An antibody Fv against an anaerobic benzoate catabolism transcriptional regulator

The starting design was an antibody Fv, modelled sitting across helices and adjoining loops of its target, a bacterial anaerobic benzoate catabolism transcriptional regulator. Every structure, and every verdict on whether a change strengthened, weakened or preserved binding, came from computation rather than measurement.

Target: MSIESKSILDIFARNVKKRRNELGISQEKLAELSGLHRTYIGMIERSEKNITLLNIQKISKALNVEISTLLKEE

Starting design: VH: QVQLVQSGAEVKKPGASVKVSCKASGYTFTEHAMHWVRQAPGQGLEWMGRILPDDGDTKYAPRLQDRVTMTRDTSTSTVYMELSSLRSEDTAVYYCARFADVGDGGIYYWGQGTTVTVSS VL: DVVMTQSPLSLPVTLGQPASISCKSSQSLLLVGGVIILNWFQQRPGQSPRRLIYEASKRDSGVPDRFSGSGSGTDFTLKISRVEAEDVGVYYCMQLLYSPVTFGQGTRLEIK

Predicted starting complex, target first:
């Protein structure tokens, strides 16, 4: 497993979880807002899914943040 | 059953610091943000900031960011809020609060409040 | 900062009569899918705040059905259909969609 591929999926997963918790919404609610399945949201937050760009956009809109915010390492 | 239990009342002089603790129980501590909100006597609610207990990430209200520090100890499920350079206008009740998921009828939980009095 | 403006700030009400509290936000609180991220809290004298309404119109668990919320992206209303003595307190609207989290000024409800 490359460090680069693991790091970007982990960064996205962490930022999605952080923003979701900041808003106080469940994985189920994020799934509803993004039009994605709850299981898919769970896999994203566990870094288990190589997410598509279009699905990143759906999540960013549901979380009311820029896509860049979800991909940025803090 | 979710509980947020805060440390006891404090009396401080101007220029000092205060550190208020908030011990959480009844839920997975690392899965939910913890917020701090204060209320001066006879006044409304003012958000001070929040901490994400998973990695300790913080975001502070701009008016307070130079004086407030929030930390957590995951081994005791406790968050801390420290406010430095205290002034009389910092006299307030300080609350920790878990802003729970609102999309499924979740419950907001507030600590019992900690009175901090700043007087010369 | 998103400014939350409540009116009235003081609301004396006769027992058994309706009450209505307005909250206006300086920015839309509307998310995708028509979801509105606005909360109403009640603070009884000497107590911590308690959530009454979430998503502008949904009652929290254990909240009596005499409380209702309505509104659109920037204009929101909390109504109490028949005020009871236990309703005395201060009512706040709150948004957490934007940082910093902001509250309305509060509306003090009293029995006259």
């Amino acid at each position: 497993m490359s460090i680069e591929s693991k790091s970007i999926l982990d960064i996205f997963a962490r930022n999605v979880k952080k923003r979701r918790n900041e808003l106080g919404i469940s994985q189920e609610k994020l799934a509803e807002l993004s039009g994605l399945h709850r299981t898919y949201i769970g896999m994203i937050e566990r870094s288990e899914k190589n997410i598509t760009l279009l699905n990143i956009q759906k999540i960013s809109k549901a979380l009311n943040v820029e896509i860049s915010t979800l991909l940025k390492e803090e | 059953q979710v509980q947020l239990v805060q440390s006891g009342a404090e009396v401080k002089k101007p220029g000092a610091s205060v550190k208020v603790s908030c011990k959480a129980s009844g839920y997975t501590f690392t899965e939910h943000a913890m917020h701090w909100v204060r209320q001066a006597p006879g006044q409304g609610l003012e958000w001070m900031g929040r901490i994400l207990p998973d990695d300790g990430d913080t975001k502070y209200a701009p008016r307070l960011q130079d004086r407030v520090t929030m930390t957590r100890d995951t081994s005791t499920s406790t968050v801390y809020m420290e406010l430095s350079s205290l002034r009389s206008e910092d006299t307030a009740v300080y609350y920790c609060a878990r802003f729970a998921d609102v999309g499924d009828g979740g419950i907001y939980y507030w600590g019992q409040g900690t009175t901090v009095t700043v007087s010369s | 900062d998103v400014v939350m403006t409540q009116s009235p700030l003081s609301l004396p009400v006769t027992l058994g009569q309706p009450a209505s509290i307005s909250c206006k936000s300086s920015q839309s609180l509307l998310l995708v899918g028509g979801v509105i991220i606005l909360n109403w809290f009640q603070q009884r004298p000497g107590q911590s705040p308690r959530r009454l309404i979430y998503e502008a119109s949904k009652r929290d668990s254990g909240v009596p059905d005499r409380f209702s919320g309505s509104g659109s992206g920037t204009d929101f209303t909390l109504k109490i259909s028949r005020v009871e003595a236990e309703d005395v307190g201060v009512y706040y609207c709150m948004q957490l969609l934007y940082s910093p989290v902001t509250f309305g000024q509060g509306t003090r409800l009293e029995i006259k």

HC and LC mark the binder's heavy and light chains, each numbered sequentially. At the start, HC R50 and HC K59 formed salt bridges with target E22, while HC L52 and HC D55 met target K18. CDR-H3 ran along the target loop from G24 to S26. Light-chain leucines and valines covered target L23, L33, K61, A62 and N64, and LC E55 paired with target K29.

1. The first variant, HC D54Y in CDR-H2, was predicted to be harmful. The aspartate had only grazed target K17, whereas the tyrosine lay against target R14. Elsewhere, contact with target L33 passed from LC V32 to LC L31. A negative charge may have suited this basic stretch of helix better than a ring did. The starting design remained the running best.

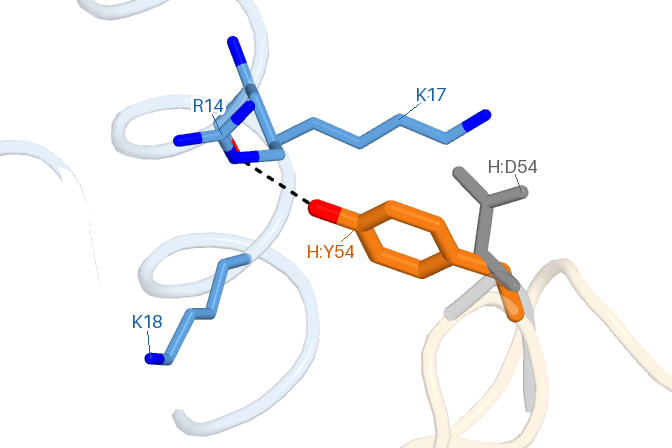
HC D54Y near target R14, K17 and K18, with the old side chain gray, the new one orange and target residues blue. Dashes in these pictures mark polar contacts in a single prediction; the discussion ignores those that don't recur across predictions.

2. With LC G33K, in CDR-L1, predicted binding was stronger. The glycine had made no lasting contact, but the lysine rested against target L33. Lysine carries a long hydrocarbon stem beneath its charged tip, which probably helped cover the leucine while leaving the charge in water. This variant became the running best.

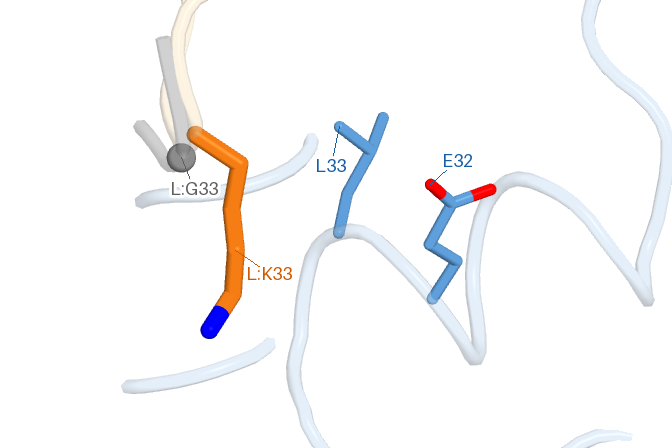
LC G33K with target E32 and L33.

3. HC R50S, in CDR-H2, weakened predicted binding and was dropped. The arginine's salt bridge to target E22 disappeared, and serine found no steady partner. HC T30 and HC A33 gained hydrogen bonds to target K17 and N21, respectively, while the light chain lost some packing on target K61 and N64. The gains apparently could not make up for the missing charge pair and packing.

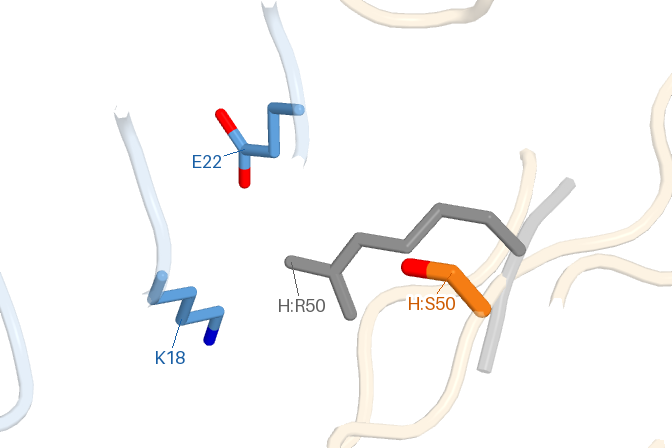
HC R50S beside target K18 and E22.

4. In the same loop, HC K59F was predicted to be harmful, leaving the running best as it was. The lysine had also paired with target E22, and phenylalanine offered no consistent contact in return. Together with the previous variant, this suggested that the glutamate was best served by keeping both positive partners.

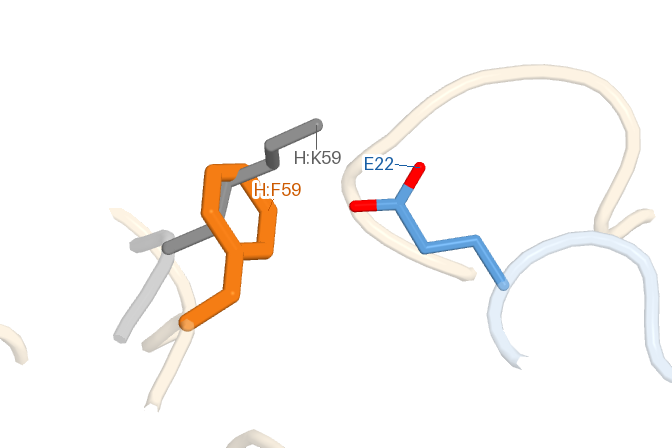
HC K59F with target E22.

5. HC V102S, in CDR-H3, was predicted to be helpful and was carried forward alongside LC G33K. Valine had touched target I25 and made a backbone hydrogen bond with target G24; serine merely brushed target S26. Its neighbours, however, gained backbone-to-backbone hydrogen bonds, HC G103 with target S26 and HC G105 with target G24, and HC R50 added packing against target E22. The benefit probably came from how the surrounding loop settled.

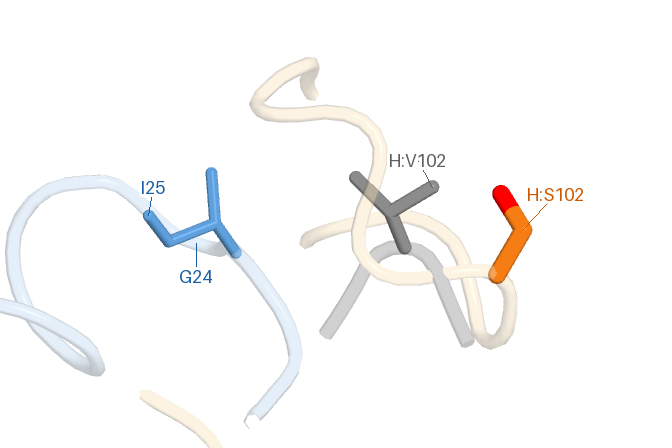
HC V102S alongside target G24 and I25.

6. LC V32P, in CDR-L1, was predicted to be harmless, with binding about level with the running best. Proline kept the valine's contacts with target K61 and A62 but not with target L33. HC D101 and LC Y98 gained hydrogen bonds to target G24 and N64, respectively, while HC F99 came away from target E22 through G24. Gains and losses seemed to cancel, and valine stayed.

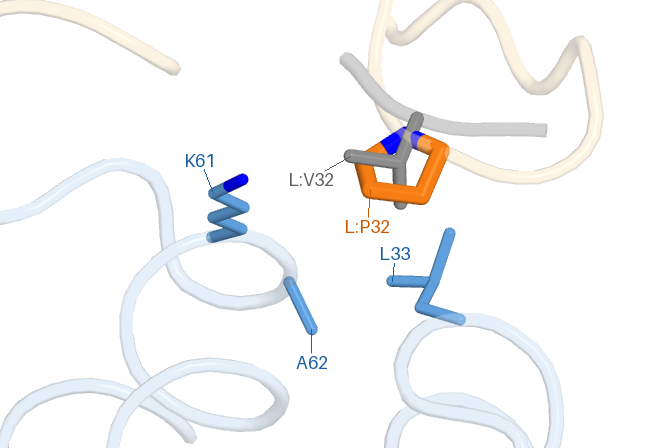
LC V32P with target L33, K61 and A62.

7. Predicted binding was weaker with HC L52Y, in CDR-H2. Leucine had lain against target K18 and N21. Tyrosine kept to target K18, adding a hydrogen bond to its backbone. CDR-H3 gained some contacts, but HC R50, HC D57 and HC F99 lost packing on target E22, K18 and L23, respectively. The larger ring may have disturbed its charged neighbours, and the change was not kept.

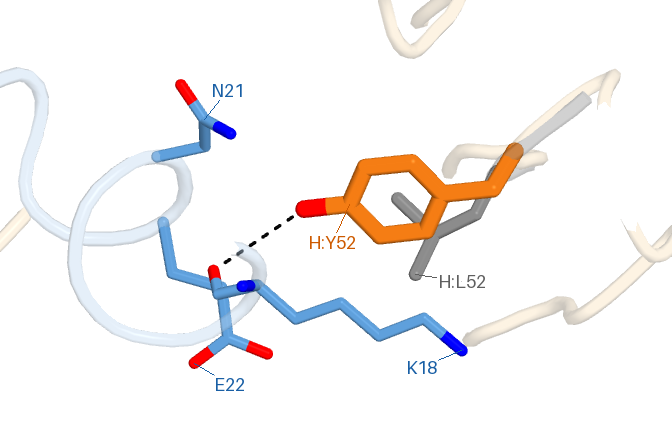
HC L52Y with target K18, N21 and E22, the old binder overlaid on the new pose.

8. HC D54W was predicted to be harmful and was set aside. Where aspartate had scarcely reached target K17, tryptophan pressed against target K17 and N21, and the binder shifted. Despite some new contacts, the pose put HC R50 near the like charge of target K18 and cost packing by HC D57 and HC F99. As with tyrosine, a bulky aromatic seemed a poor exchange for a small acid here.

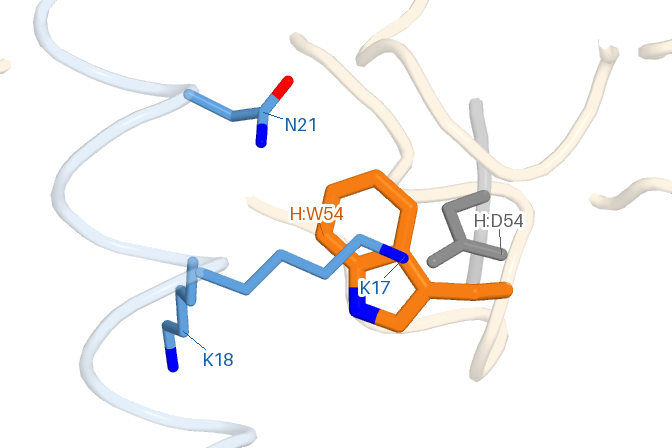
HC D54W beside target K17, K18 and N21.

9. HC G103D, in CDR-H3, made predicted binding far weaker, so glycine stayed. Its backbone-to-backbone bond with target S26 gave way to hydrogen bonds from the aspartate to that serine, along with packing on target S26 and K29. Those contacts did not explain so large a loss. Possibly the loop needed glycine's backbone freedom, or partly burying a charge was costly.

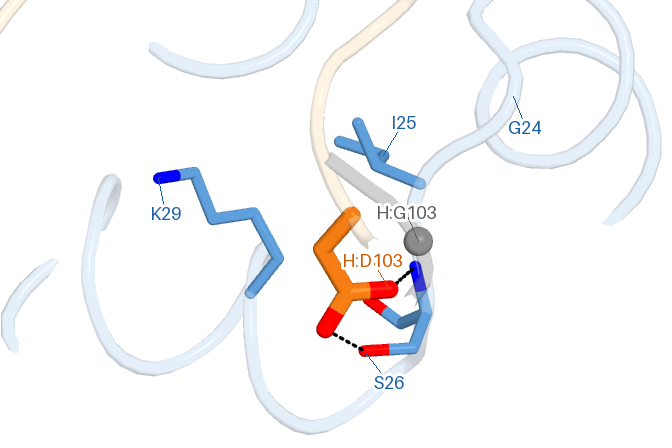
HC G103D with target G24, I25, S26 and K29.

10. In CDR-L3, LC L96F was predicted to be harmful and was not adopted. Both side chains sat against target L23. With phenylalanine, though, HC G103 lost its backbone bond to target S26, HC F99 left target E22, and LC V32 left target K61. The extra bulk may have nudged other parts of the interface out of place.

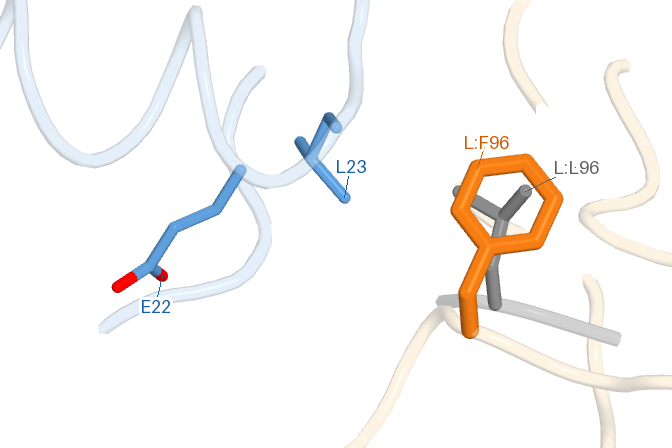
LC L96F near target E22 and L23.

11. Predicted binding was much weaker for LC L31F, in CDR-L1. Leucine had touched target N64, and phenylalanine reached target L23, L33 and L63 as well. Its loop neighbours also gained contacts, but HC R50 lost packing on target E22, as did HC F99 on target E22 and L23. Closer local contact perhaps came at the heavy chain's expense. The running best kept its leucine.

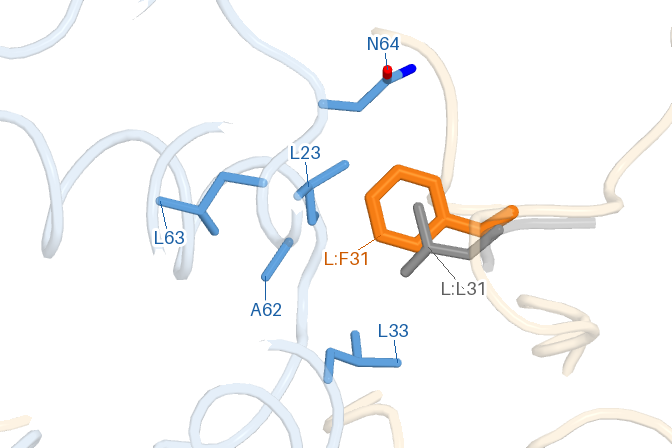
LC L31F with target L23, L33, A62, L63 and N64, the old binder overlaid on the new pose.

12. LC V32Y left predicted binding about the same. Tyrosine met target L33, K61 and A62 just as valine had. LC K33 gained a hydrogen bond to the backbone of target L33, while LC L31 lost touch with target N64. Having accepted both proline and tyrosine, this position appeared tolerant of shape, and the running best was unchanged.

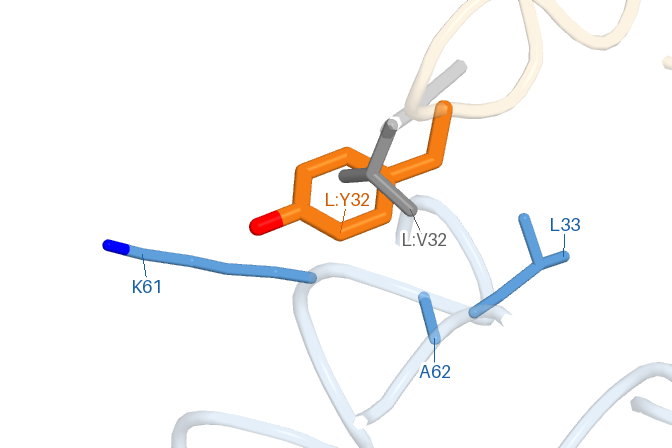
LC V32Y alongside target L33, K61 and A62.

13. LC K33W was predicted to be very harmful, and lysine was retained. Tryptophan still lay against target L33 and added a hydrogen bond to its backbone. HC D101 gained a backbone bond with target G24, while HC F99 lost contact with target E22 through G24. Those heavy-chain shifts had also accompanied the neutral LC V32P, so they hardly explained the result. A flexible, charged side chain may simply have fitted better beside target E32.

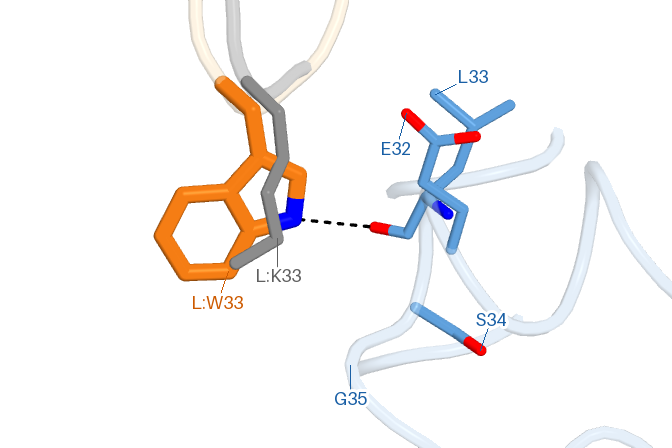
LC K33W with target E32, L33, S34 and G35.

14. HC F99P, in CDR-H3, gave stronger predicted binding and joined the running best. Phenylalanine had spanned target E22, L23 and G24, whereas proline touched only the last of these. HC R50 also lost packing on target E22, though their salt bridge remained. In exchange, HC G106 formed a backbone-to-backbone hydrogen bond with target L23. Proline restricts the backbone and may have held the loop in a shape suited to that pairing.

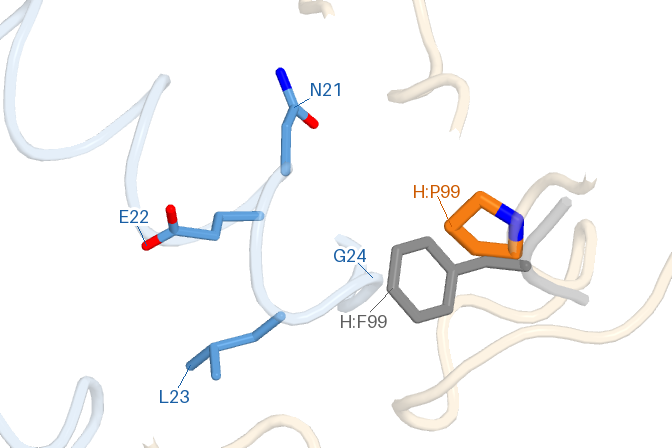
HC F99P near target N21, E22, L23 and G24.

15. HC G103S was predicted to be harmful relative to the new running best and was discarded. Serine preserved the backbone bond with target S26 and added packing on target I25 and S26. The contacts offered no clear cause, but even a small side chain can strain a conformation that glycine adopts easily.

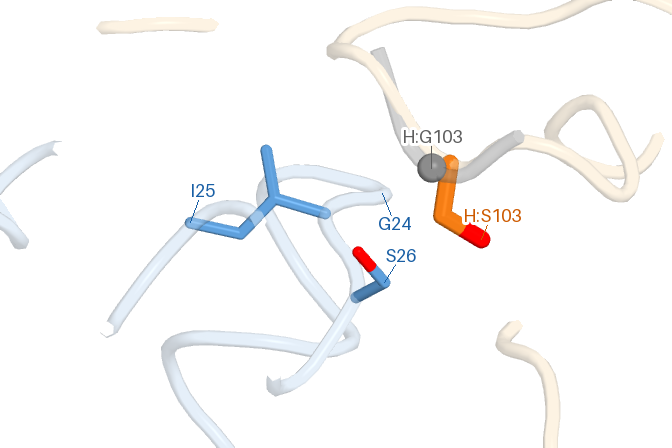
HC G103S with target G24, I25 and S26.

16. With HC G103H, predicted binding was weaker too, and glycine remained. Histidine made the same contacts as serine, including the backbone bond to target S26. An acid, a small polar group and a ring had now all fared worse here, which pointed toward a need for glycine itself.

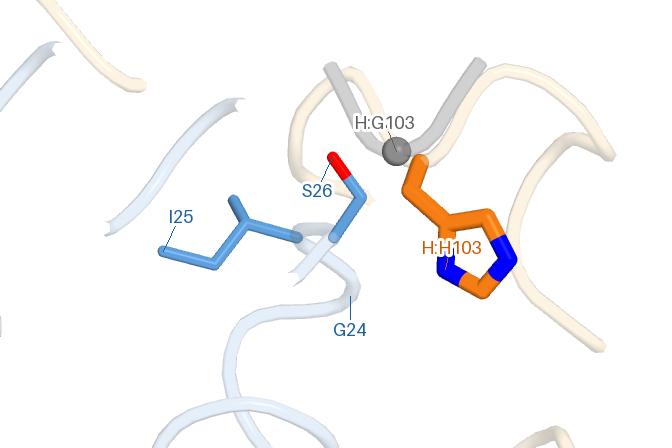
HC G103H beside target G24, I25 and S26.

The best design overall combined LC G33K, HC V102S and HC F99P. Its predicted binding was far stronger than that of the starting design, and its interface was modelled with confidence.

Final design: VH: QVQLVQSGAEVKKPGASVKVSCKASGYTFTEHAMHWVRQAPGQGLEWMGRILPDDGDTKYAPRLQDRVTMTRDTSTSTVYMELSSLRSEDTAVYYCARPADSGDGGIYYWGQGTTVTVSS VL: DVVMTQSPLSLPVTLGQPASISCKSSQSLLLVKGVIILNWFQQRPGQSPRRLIYEASKRDSGVPDRFSGSGSGTDFTLKISRVEAEDVGVYYCMQLLYSPVTFGQGTRLEIK

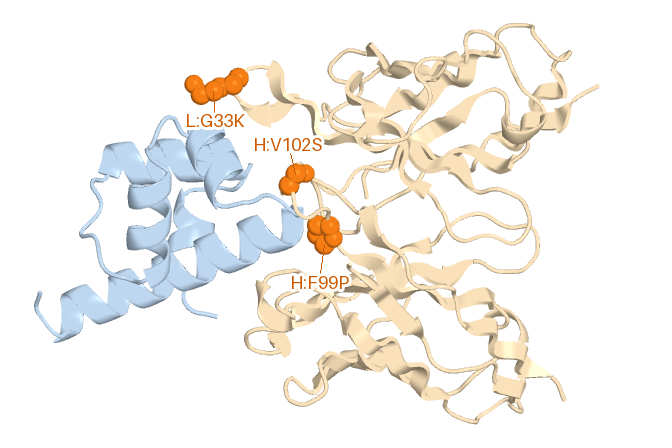
The whole final complex, with the target pale blue, the binder pale orange and side chains that differ from the start as orange spheres.

So what did this target want from a binder? Along its charged helix, the predictions favored complementary charges in CDR-H2: positive HC R50 and HC K59 for target E22, and acidic HC D54, HC D55 and HC D57 for target K17 and K18. Along target L23 to S26, they favored backbone pairing through HC G103, HC G105 and HC G106, apparently supported by proline at HC 99 and serine at HC 102.

On the light chain, they favored leucine at LC 96 against target L23, leucine at LC 31 against target N64, and lysine at LC 33 against target L33, with room for variety at LC 32. They argued against removing either salt bridge to target E22, adding a side chain at HC 103, or introducing aromatic bulk, which was tolerated only at LC 32 among the positions tried. Overall, the predictions favored matched charges and a well-seated CDR-H3 backbone over extra contact from larger side chains.